A helical minibinder for a putative thioesterase from Actinomycetes

The chemical problem on this putative thioesterase from Actinomycetes was how to grip a surface made largely of loops. The site was rich in proline, alanine, valine and glycine, with a few polar and charged residues among them, so much of what it offered was small nonpolar patches and exposed backbone. A 69-residue minibinder faced it with two helices.

Target sequence: MKASLRPGLTAQLEYVVPAERTVPYLLPESEEFKALPPVLATGFLVGIVEWTCIRVLAGHLDDGEQTLGIHVDLSHEAPTPVGGLLTVQAELSNVDRRQLTFTVHAFDDAATVCRGSHRRAIIDTERFLARMSKRTAS

Starting binder sequence: GRNYDGLTEEEFEQALAEIYAEGERDYAEWDEKAKGLSEEERQRLLAEIMRRYLEEWQRFVEARKKAQQ

Folding the sequences together gives this model.
């Protein structure tokens, strides 16, 4: 990781909710999910939060590094309908070796939607792939 | 509200797309028309739109479930 990867880095993401990110679409094989109200799904909200945190890191990782999500602790405090504009804000709050902690919050046109934290781990892509190949080679 | 009883599978898919499109239009109209209103009035108007949208959804879901018997 680069020396510029330090607490205080921020990013923002604006996301207009399409039909395909509502609860009925989260698990298309589930008849139970298909019957639920068609508002932004919490599972897709988590993905949008992850995306915003990835944007915080742009330009601050070394070549051959990526991050993977390892923890979420998020509220989903209000529904956002199709066409709603979700604004997600993330801040890198802690760097502990290769573990990154973000504070996050989100709002739409009507209300606060999300508050909480997210953690990501930095991986070396070649080393990660080599460990996967070793698992299959023995 | 709309009556979804007796629809074919193709008609259900078309109705589904129409429900989402109407919801998107209603929200966009609220966002424009509620500019300059108090937060209380904005929330009241949105709650009415959301209630109507979810009631329409429930009728659709119930009819589709019945058709699958």
């Amino acid at each position: 990781m680069k020396a510029s990867l330090r607490p205080g880095l921020t990013a923002q993401l604006e996301y207009v909710v399409p039909a395909e990110r509502t609860v009925p679409y989260l698990l298309p094989e589930s008849e139970e999910f298909k019957a639920l109200p068609p508002v932004l799904a919490t599972g897709f909200l988590v993905g949008i939060v992850e995306w915003t945190c990835i944007r915080v890191l742009a330009g601050h990782l070394d070549d051959g590094e990526q991050t993977l999500g390892i923890h979420v602790d998020l509220s989903h405090e209000a529904p956002t309908p199709v066409g709603g504009l979700l604004t997600v804000q993330a801040e890198l709050s802690n760097v502990d070796r290769r573990q990154l902690t973000f504070t996050v919050h989100a709002f739409d046109d009507a209300a606060t939607v999300c508050r909480g934290s997210h953690r990501r781990a930095i991986i070396d892509t070649e080393r990660f792939l080599a460990r996967m190949s070793k698992r299959t080679a023995s | 509200g709309r009556n979804y009883d007796g629809l074919t599978e193709e008609e259900f898919e078309q109705a589904l797309a129409e429900i989402y499109a109407e919801g998107e239009r209603d929200y966009a109209e609220w966002d424009e028309k509620a500019k300059g209103l108090s937060e209380e009035e904005r929330q009241r108007l949105l709650a009415e739109i959301m209630r109507r949208y979810l009631e329409e959804w429930q009728r659709f879901v119930e009819a589709r479930k019945k058709a699958q018997q």

All structures and binding effects described here were computed, not measured. Each step mutated the baseline, meaning the best design up to that point, and was compared with it.

In the first step, Y20V with W57V yielded a binder predicted to be looser than the start. The binder's Tyr20, on helix 1, had lain against target Ala19, Thr22, Tyr25, Pro38 and Val82 and hydrogen-bonded to Thr22. Its Trp57, on helix 2, had covered target Pro24, Leu36 and Pro38 and bonded to the Leu36 backbone. The variant could not be placed reliably, but two short valines presumably could not span what those rings had covered.

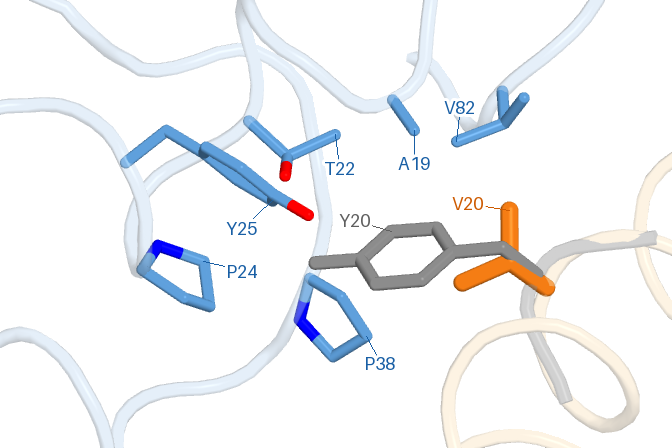
Y20V overlaid on the earlier pose near target Thr22, Tyr25 and Pro38, with the old side chain gray, the new one orange and target residues blue. Dashes in these pictures mark polar contacts in a single prediction; the text counts only contacts that most of the models share.

Following E24Q and Q58E, the target was expected to be bound worse than by the baseline. The binder's Glu24, on helix 1, had rested on target Val82, while Gln58 on helix 2 had no steady partner. No dependable binding geometry emerged, and the old contacts did not explain the loss.

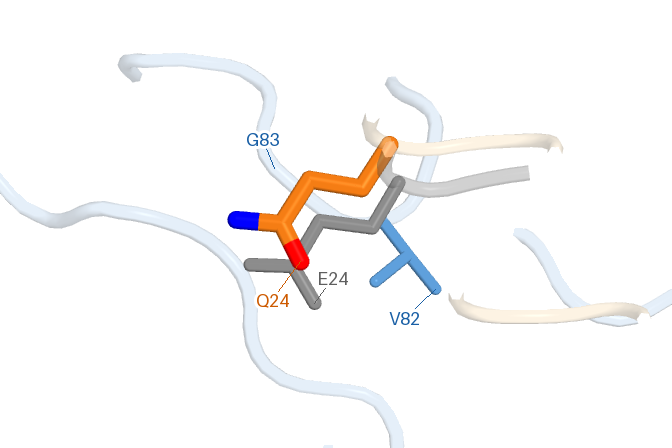
E24Q beside target Val82 and Gly83.

With Y27K, predicted binding was poorer. The binder's Tyr27, on helix 1, had lain across target Pro81, Gly83 and Gly84 and hydrogen-bonded to Asp109. Lysine could in principle pair with that aspartate, but the model did not settle on a trustworthy arrangement. A flexible, charged chain was probably a poor substitute for a flat ring over proline and glycine.

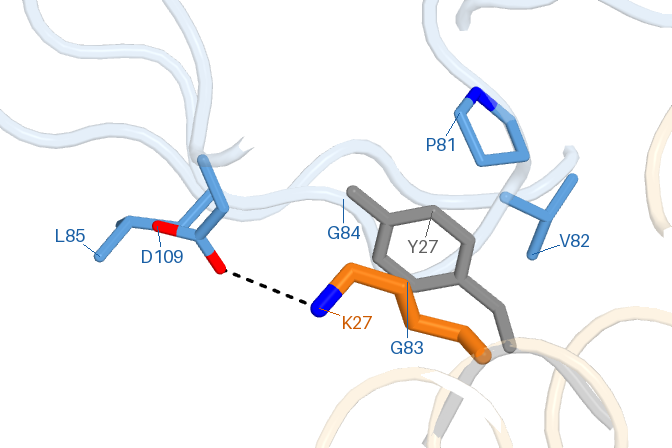
Y27K with target Pro81, Gly83, Gly84 and Asp109.

Y20F and E24D, applied together, gave a looser binder in the prediction. Phenylalanine lacked the hydroxyl that had bonded to target Thr22, and aspartate had less reach toward target Val82 than glutamate. Either could have mattered, and the variant's position on the target was too uncertain to tell.

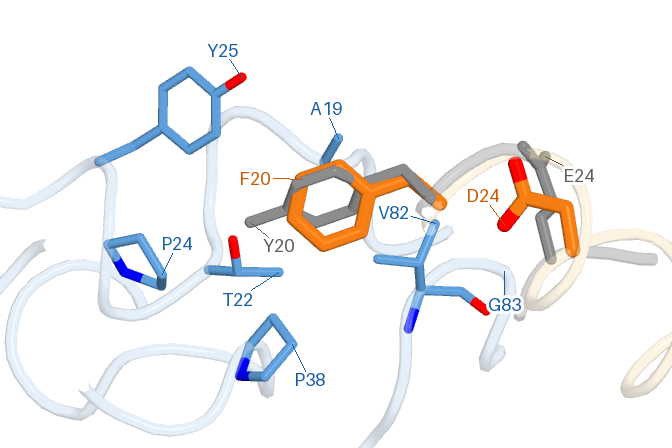
Y20F and E24D overlaid on the earlier pose, near target Thr22, Tyr25 and Val82.

After Y20F with E24R, the target was again predicted to be bound worse. The same hydroxyl was gone, this time alongside a charge reversal next to target Val82, and no reliable complex resulted. The shared Y20F was a reasonable suspect, although it was never tried alone.

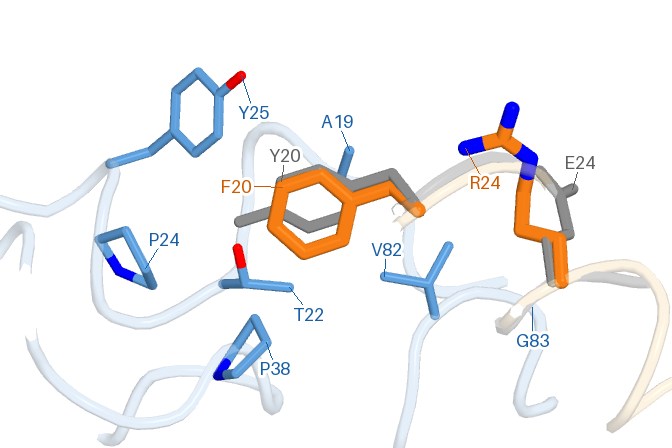
Y20F and E24R overlaid on the earlier pose, near target Thr22, Val82 and Gly83.

With L46Y, modelled binding was better, and this variant became the baseline. The binder's Leu46, on helix 2, had only grazed target Ala110. Tyrosine packed against that alanine and hydrogen-bonded to the backbone of target Pro79, so a longer, rigid side chain with a polar tip seemed to bridge two loops. Elsewhere, binder Met50 gained contact with Pro79 and binder Tyr53 bonded to the target's Pro38 backbone, while binder Glu24 lost its packing on Val82.

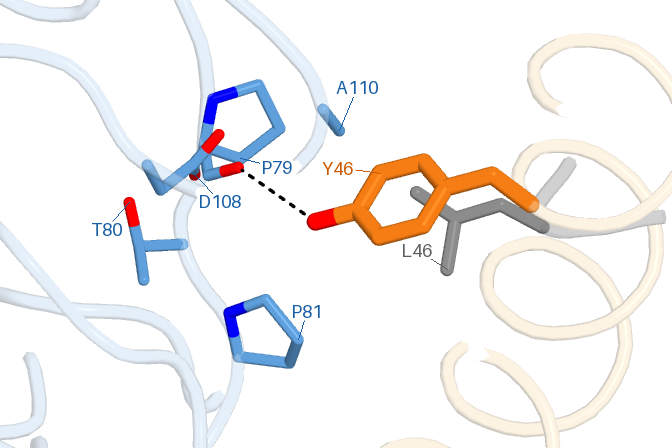
L46Y among target Pro79, Pro81 and Ala110.

Y27F, applied to this new baseline, yielded a binder predicted to be about equivalent, and it was not kept. Phenylalanine stayed on target Pro81 but gave up the glycine contacts and the bond to Asp109. Binder Glu24 and Met50 also lost target Gly83 and Pro79, respectively. Set beside the lysine result, this suggested that the ring mattered more than its hydroxyl.

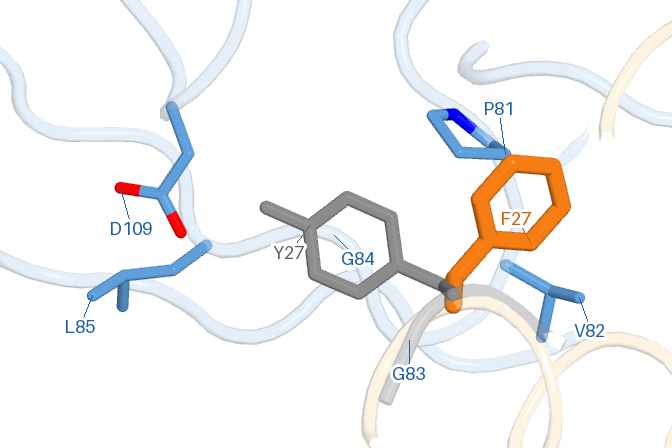
Y27F with target Pro81, Gly83, Gly84 and Asp109.

Following Y20F and W30F, the target was expected to be bound far worse. The binder's Trp30, on helix 1, had covered target Asp109 and Ala110, so the pair shrank that ring while also removing the hydroxyl that served target Thr22. The variant had no convincing placement, and the cost could not be divided between the two mutations.

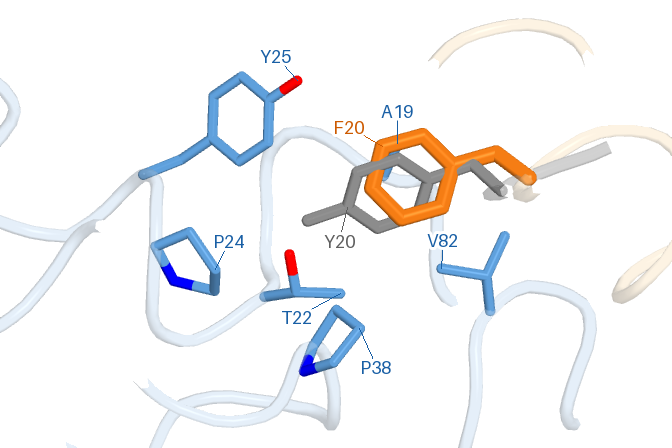
Y20F among target Ala19, Thr22, Tyr25, Pro38 and Val82.

When Y53K was made, computed binding was far poorer. The binder's Tyr53, on helix 2, had packed against target Pro38 and Pro81 and bonded to the Pro38 backbone. The lysine variant could not be positioned with confidence. Aromatic faces stack well on proline rings, and losing that fit along with the hydrogen bond probably explained why one mutation cost so much.

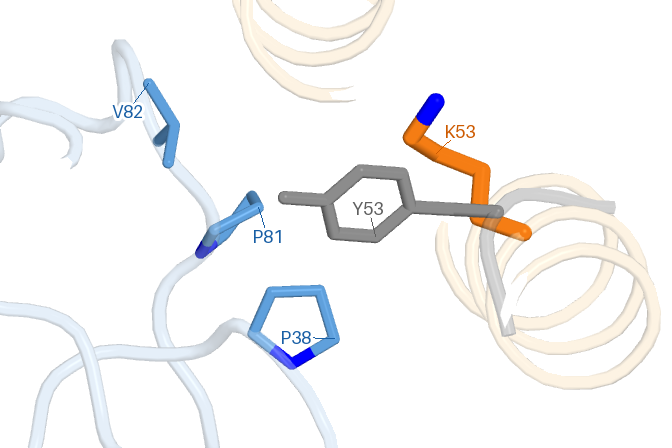
Y53K beside target Pro38, Pro81 and Val82.

L16K with D31A, both on helix 1, yielded a binder predicted to be tighter, and both were carried forward. Binder position 16 only brushed target Tyr25, whether leucine or lysine. The binder's Asp31 had sat close to the like charge of target Asp109, whereas alanine made a light, neutral contact. Relief of that repulsion was the likelier cause, though the pair was not separated. The gain came even as binder Trp57 lost its packing on target Leu36.

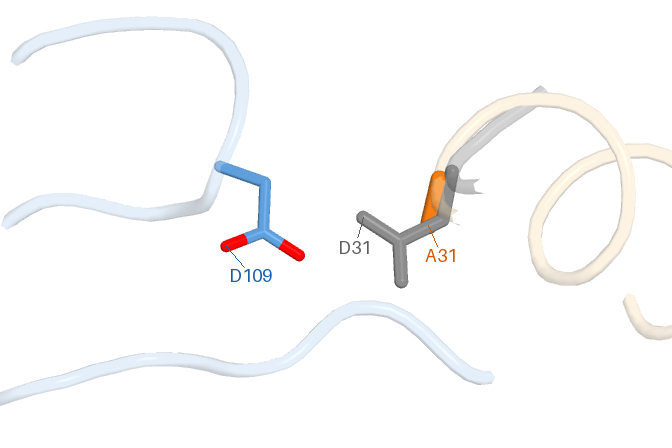
D31A next to target Asp109.

After W30Y and R59K, the target was predicted to be bound far worse than by the baseline. Tyrosine at binder position 30 scarcely reached target Asp109 and Ala110, which tryptophan had covered, and position 59 on helix 2 had no steady contact in either form. That pointed toward the smaller ring, without proving it. A new contact between binder Tyr46 and target Pro81 did not compensate.

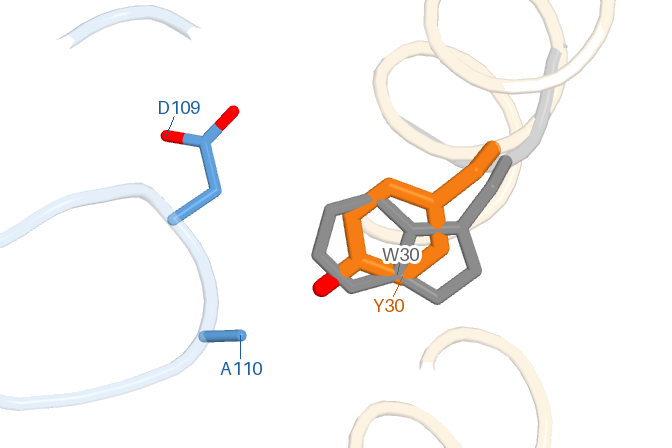
W30Y beside target Asp109 and Ala110.

With Y46E, binding was expected to be poorer. Glutamate still touched target Ala110 but lacked the bond to the Pro79 backbone. Binder Tyr27 also lost its bond to target Asp109, and binder Tyr53 came off Pro81 and Val82. As with leucine, proximity to Ala110 apparently could not match tyrosine's reach, and a negative charge near an acidic loop may have added to the cost.

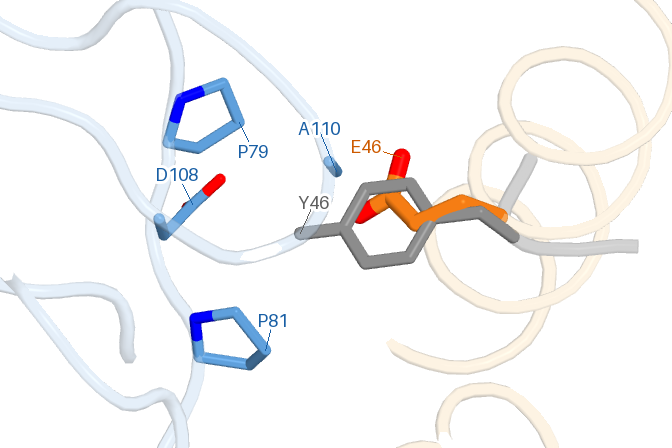
Y46E among target Pro79, Pro81, Asp108 and Ala110.

Y20M and Y27E together gave a far looser binder in the prediction. Methionine kept target Tyr25 and Pro38 but abandoned Ala19, Thr22 and Val82. Glutamate kept target Pro81 and Gly84 but lost Gly83 and the bond to Asp109. On binder helix 2, Tyr46 lost its backbone bond and Tyr53 its contact with Val82, suggesting that the helix 1 rings also helped seat the other helix.

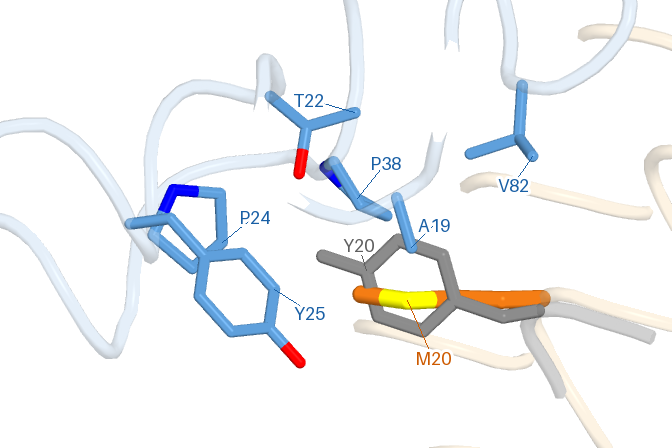
Y20M among target Ala19, Thr22, Tyr25, Pro38 and Val82.

Following Y20K and W57V, the target was expected to be bound far worse. In this baseline, binder Trp57 had lain on target Pro24 and Pro38 and bonded to the backbone of Ala35 and Leu36. Valine had no side-chain donor for such bonds, and lysine brought a charge to the largely nonpolar patch that Tyr20 had filled. Both explanations remained inferences, since no reliable complex was obtained.

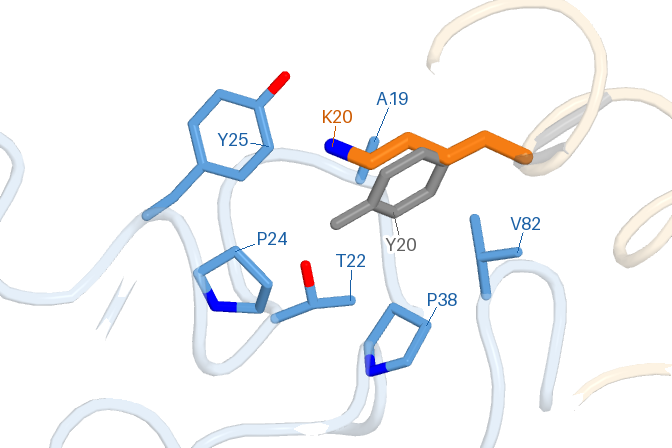
Y20K overlaid on the earlier pose, near target Thr22, Tyr25 and Pro38.

When A31L and I49M were made, predicted binding was better, and the pair entered the baseline. Leucine packed against target Asp109 where alanine had hardly reached, and methionine on helix 2 brushed target Pro81 where isoleucine had no steady contact. Binder Tyr27 gained packing on Asp109, while binder Glu24 lost target Gly83. Extra uncharged bulk plausibly filled out the interface, though neither mutation could be credited alone.

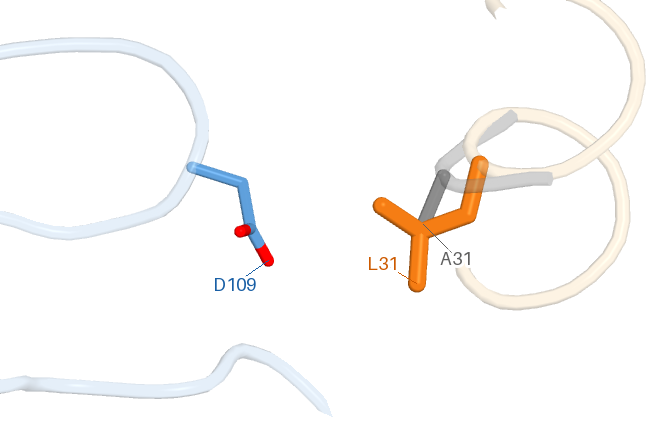
A31L next to target Asp109.

W30Y with Y53L yielded a binder modelled as looser. This time binder Tyr30 packed on and hydrogen-bonded to target Asp109, but it lost Ala110. Binder Leu53 kept only its packing on target Pro38, without the backbone bond, Pro81 or Val82. Elsewhere in the binder, Arg42 formed a salt bridge with Asp109, Leu54 met target Pro37, and Tyr27 stopped packing on Asp109. The new contacts apparently did not repay the lost aromatic surface.

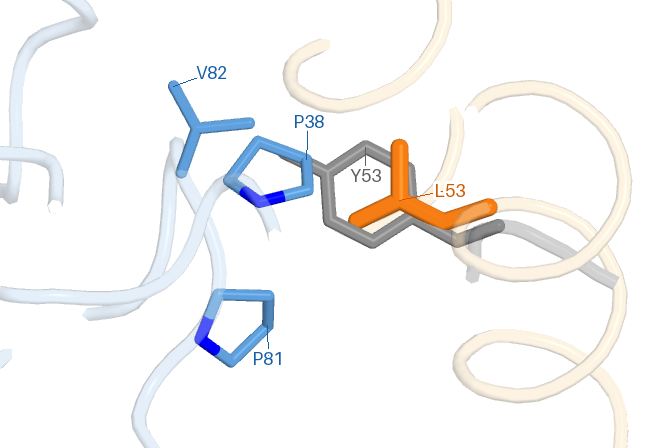
Y53L beside target Pro38, Pro81 and Val82.

After L31E and M50Y, the target was predicted to be bound far worse. Glutamate put a negative charge back beside target Asp109. Tyrosine at binder position 50, on helix 2, kept methionine's contacts with target Pro79 and Pro81 and added Val39. Around it, binder Tyr46 gained Pro81, Tyr53 lost it, and Tyr27 lost its packing on Asp109. Repulsion fitted the other results at position 31, but crowding by the new ring could also have contributed.

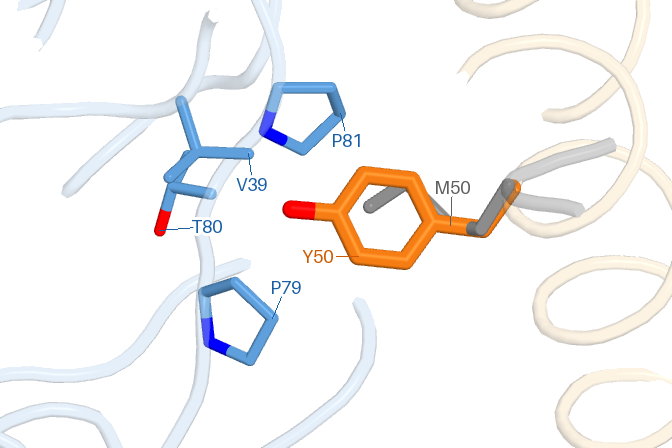
M50Y among target Val39, Pro79, Thr80 and Pro81.

The best design of the series was the baseline reached with A31L and I49M. It differed from the start by L16K, D31L, L46Y and I49M, was predicted to bind far better, and had a confidently modelled interface.

Final binder sequence: GRNYDGLTEEEFEQAKAEIYAEGERDYAEWLEKAKGLSEEERQRLYAEMMRRYLEEWQRFVEARKKAQQ

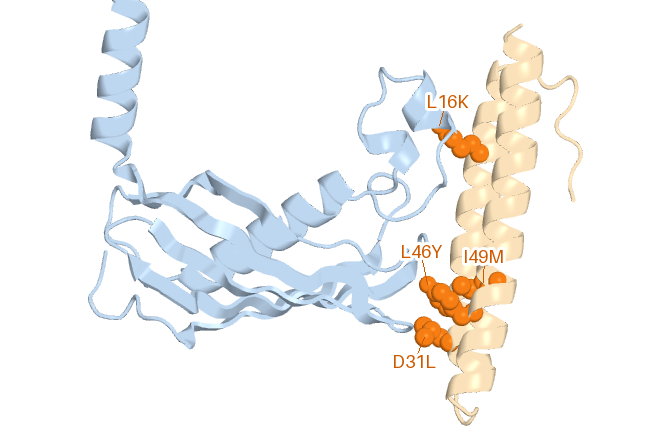
The whole final complex, with the target pale blue, the binder pale orange and the side chains that differ from the start as orange spheres.

Taken together, the predictions favored broad aromatic side chains laid over the target's proline-rich loops. On binder helix 1, that meant Tyr20 in the patch around target Thr22, Tyr25 and Pro38, tyrosine or phenylalanine at position 27 over Pro81, and Trp30 on Asp109 and Ala110. On helix 2, it meant Tyr46 on target Ala110, Tyr53 across Pro38, Pro81 and Val82, and Trp57 on Pro24 and Pro38. Single mutations supported positions 27, 46 and 53, whereas the case for 20, 30 and 57 rested on pairs.

Hydrogen bonds to the target's backbone accompanied this packing, made in the final model by binder Arg42, Gln43, Tyr53 and Trp57. The bond from Tyr46 to target Pro79 was absent there, so it may not have been essential to that tyrosine's advantage. Binder Met50 and Val61 added nonpolar contact, and the favored designs had an uncharged residue at position 31, leucine in the best of them. The predictions argued against acids at binder positions 31 and 46, and against trading the interface rings for smaller, flexible or charged side chains.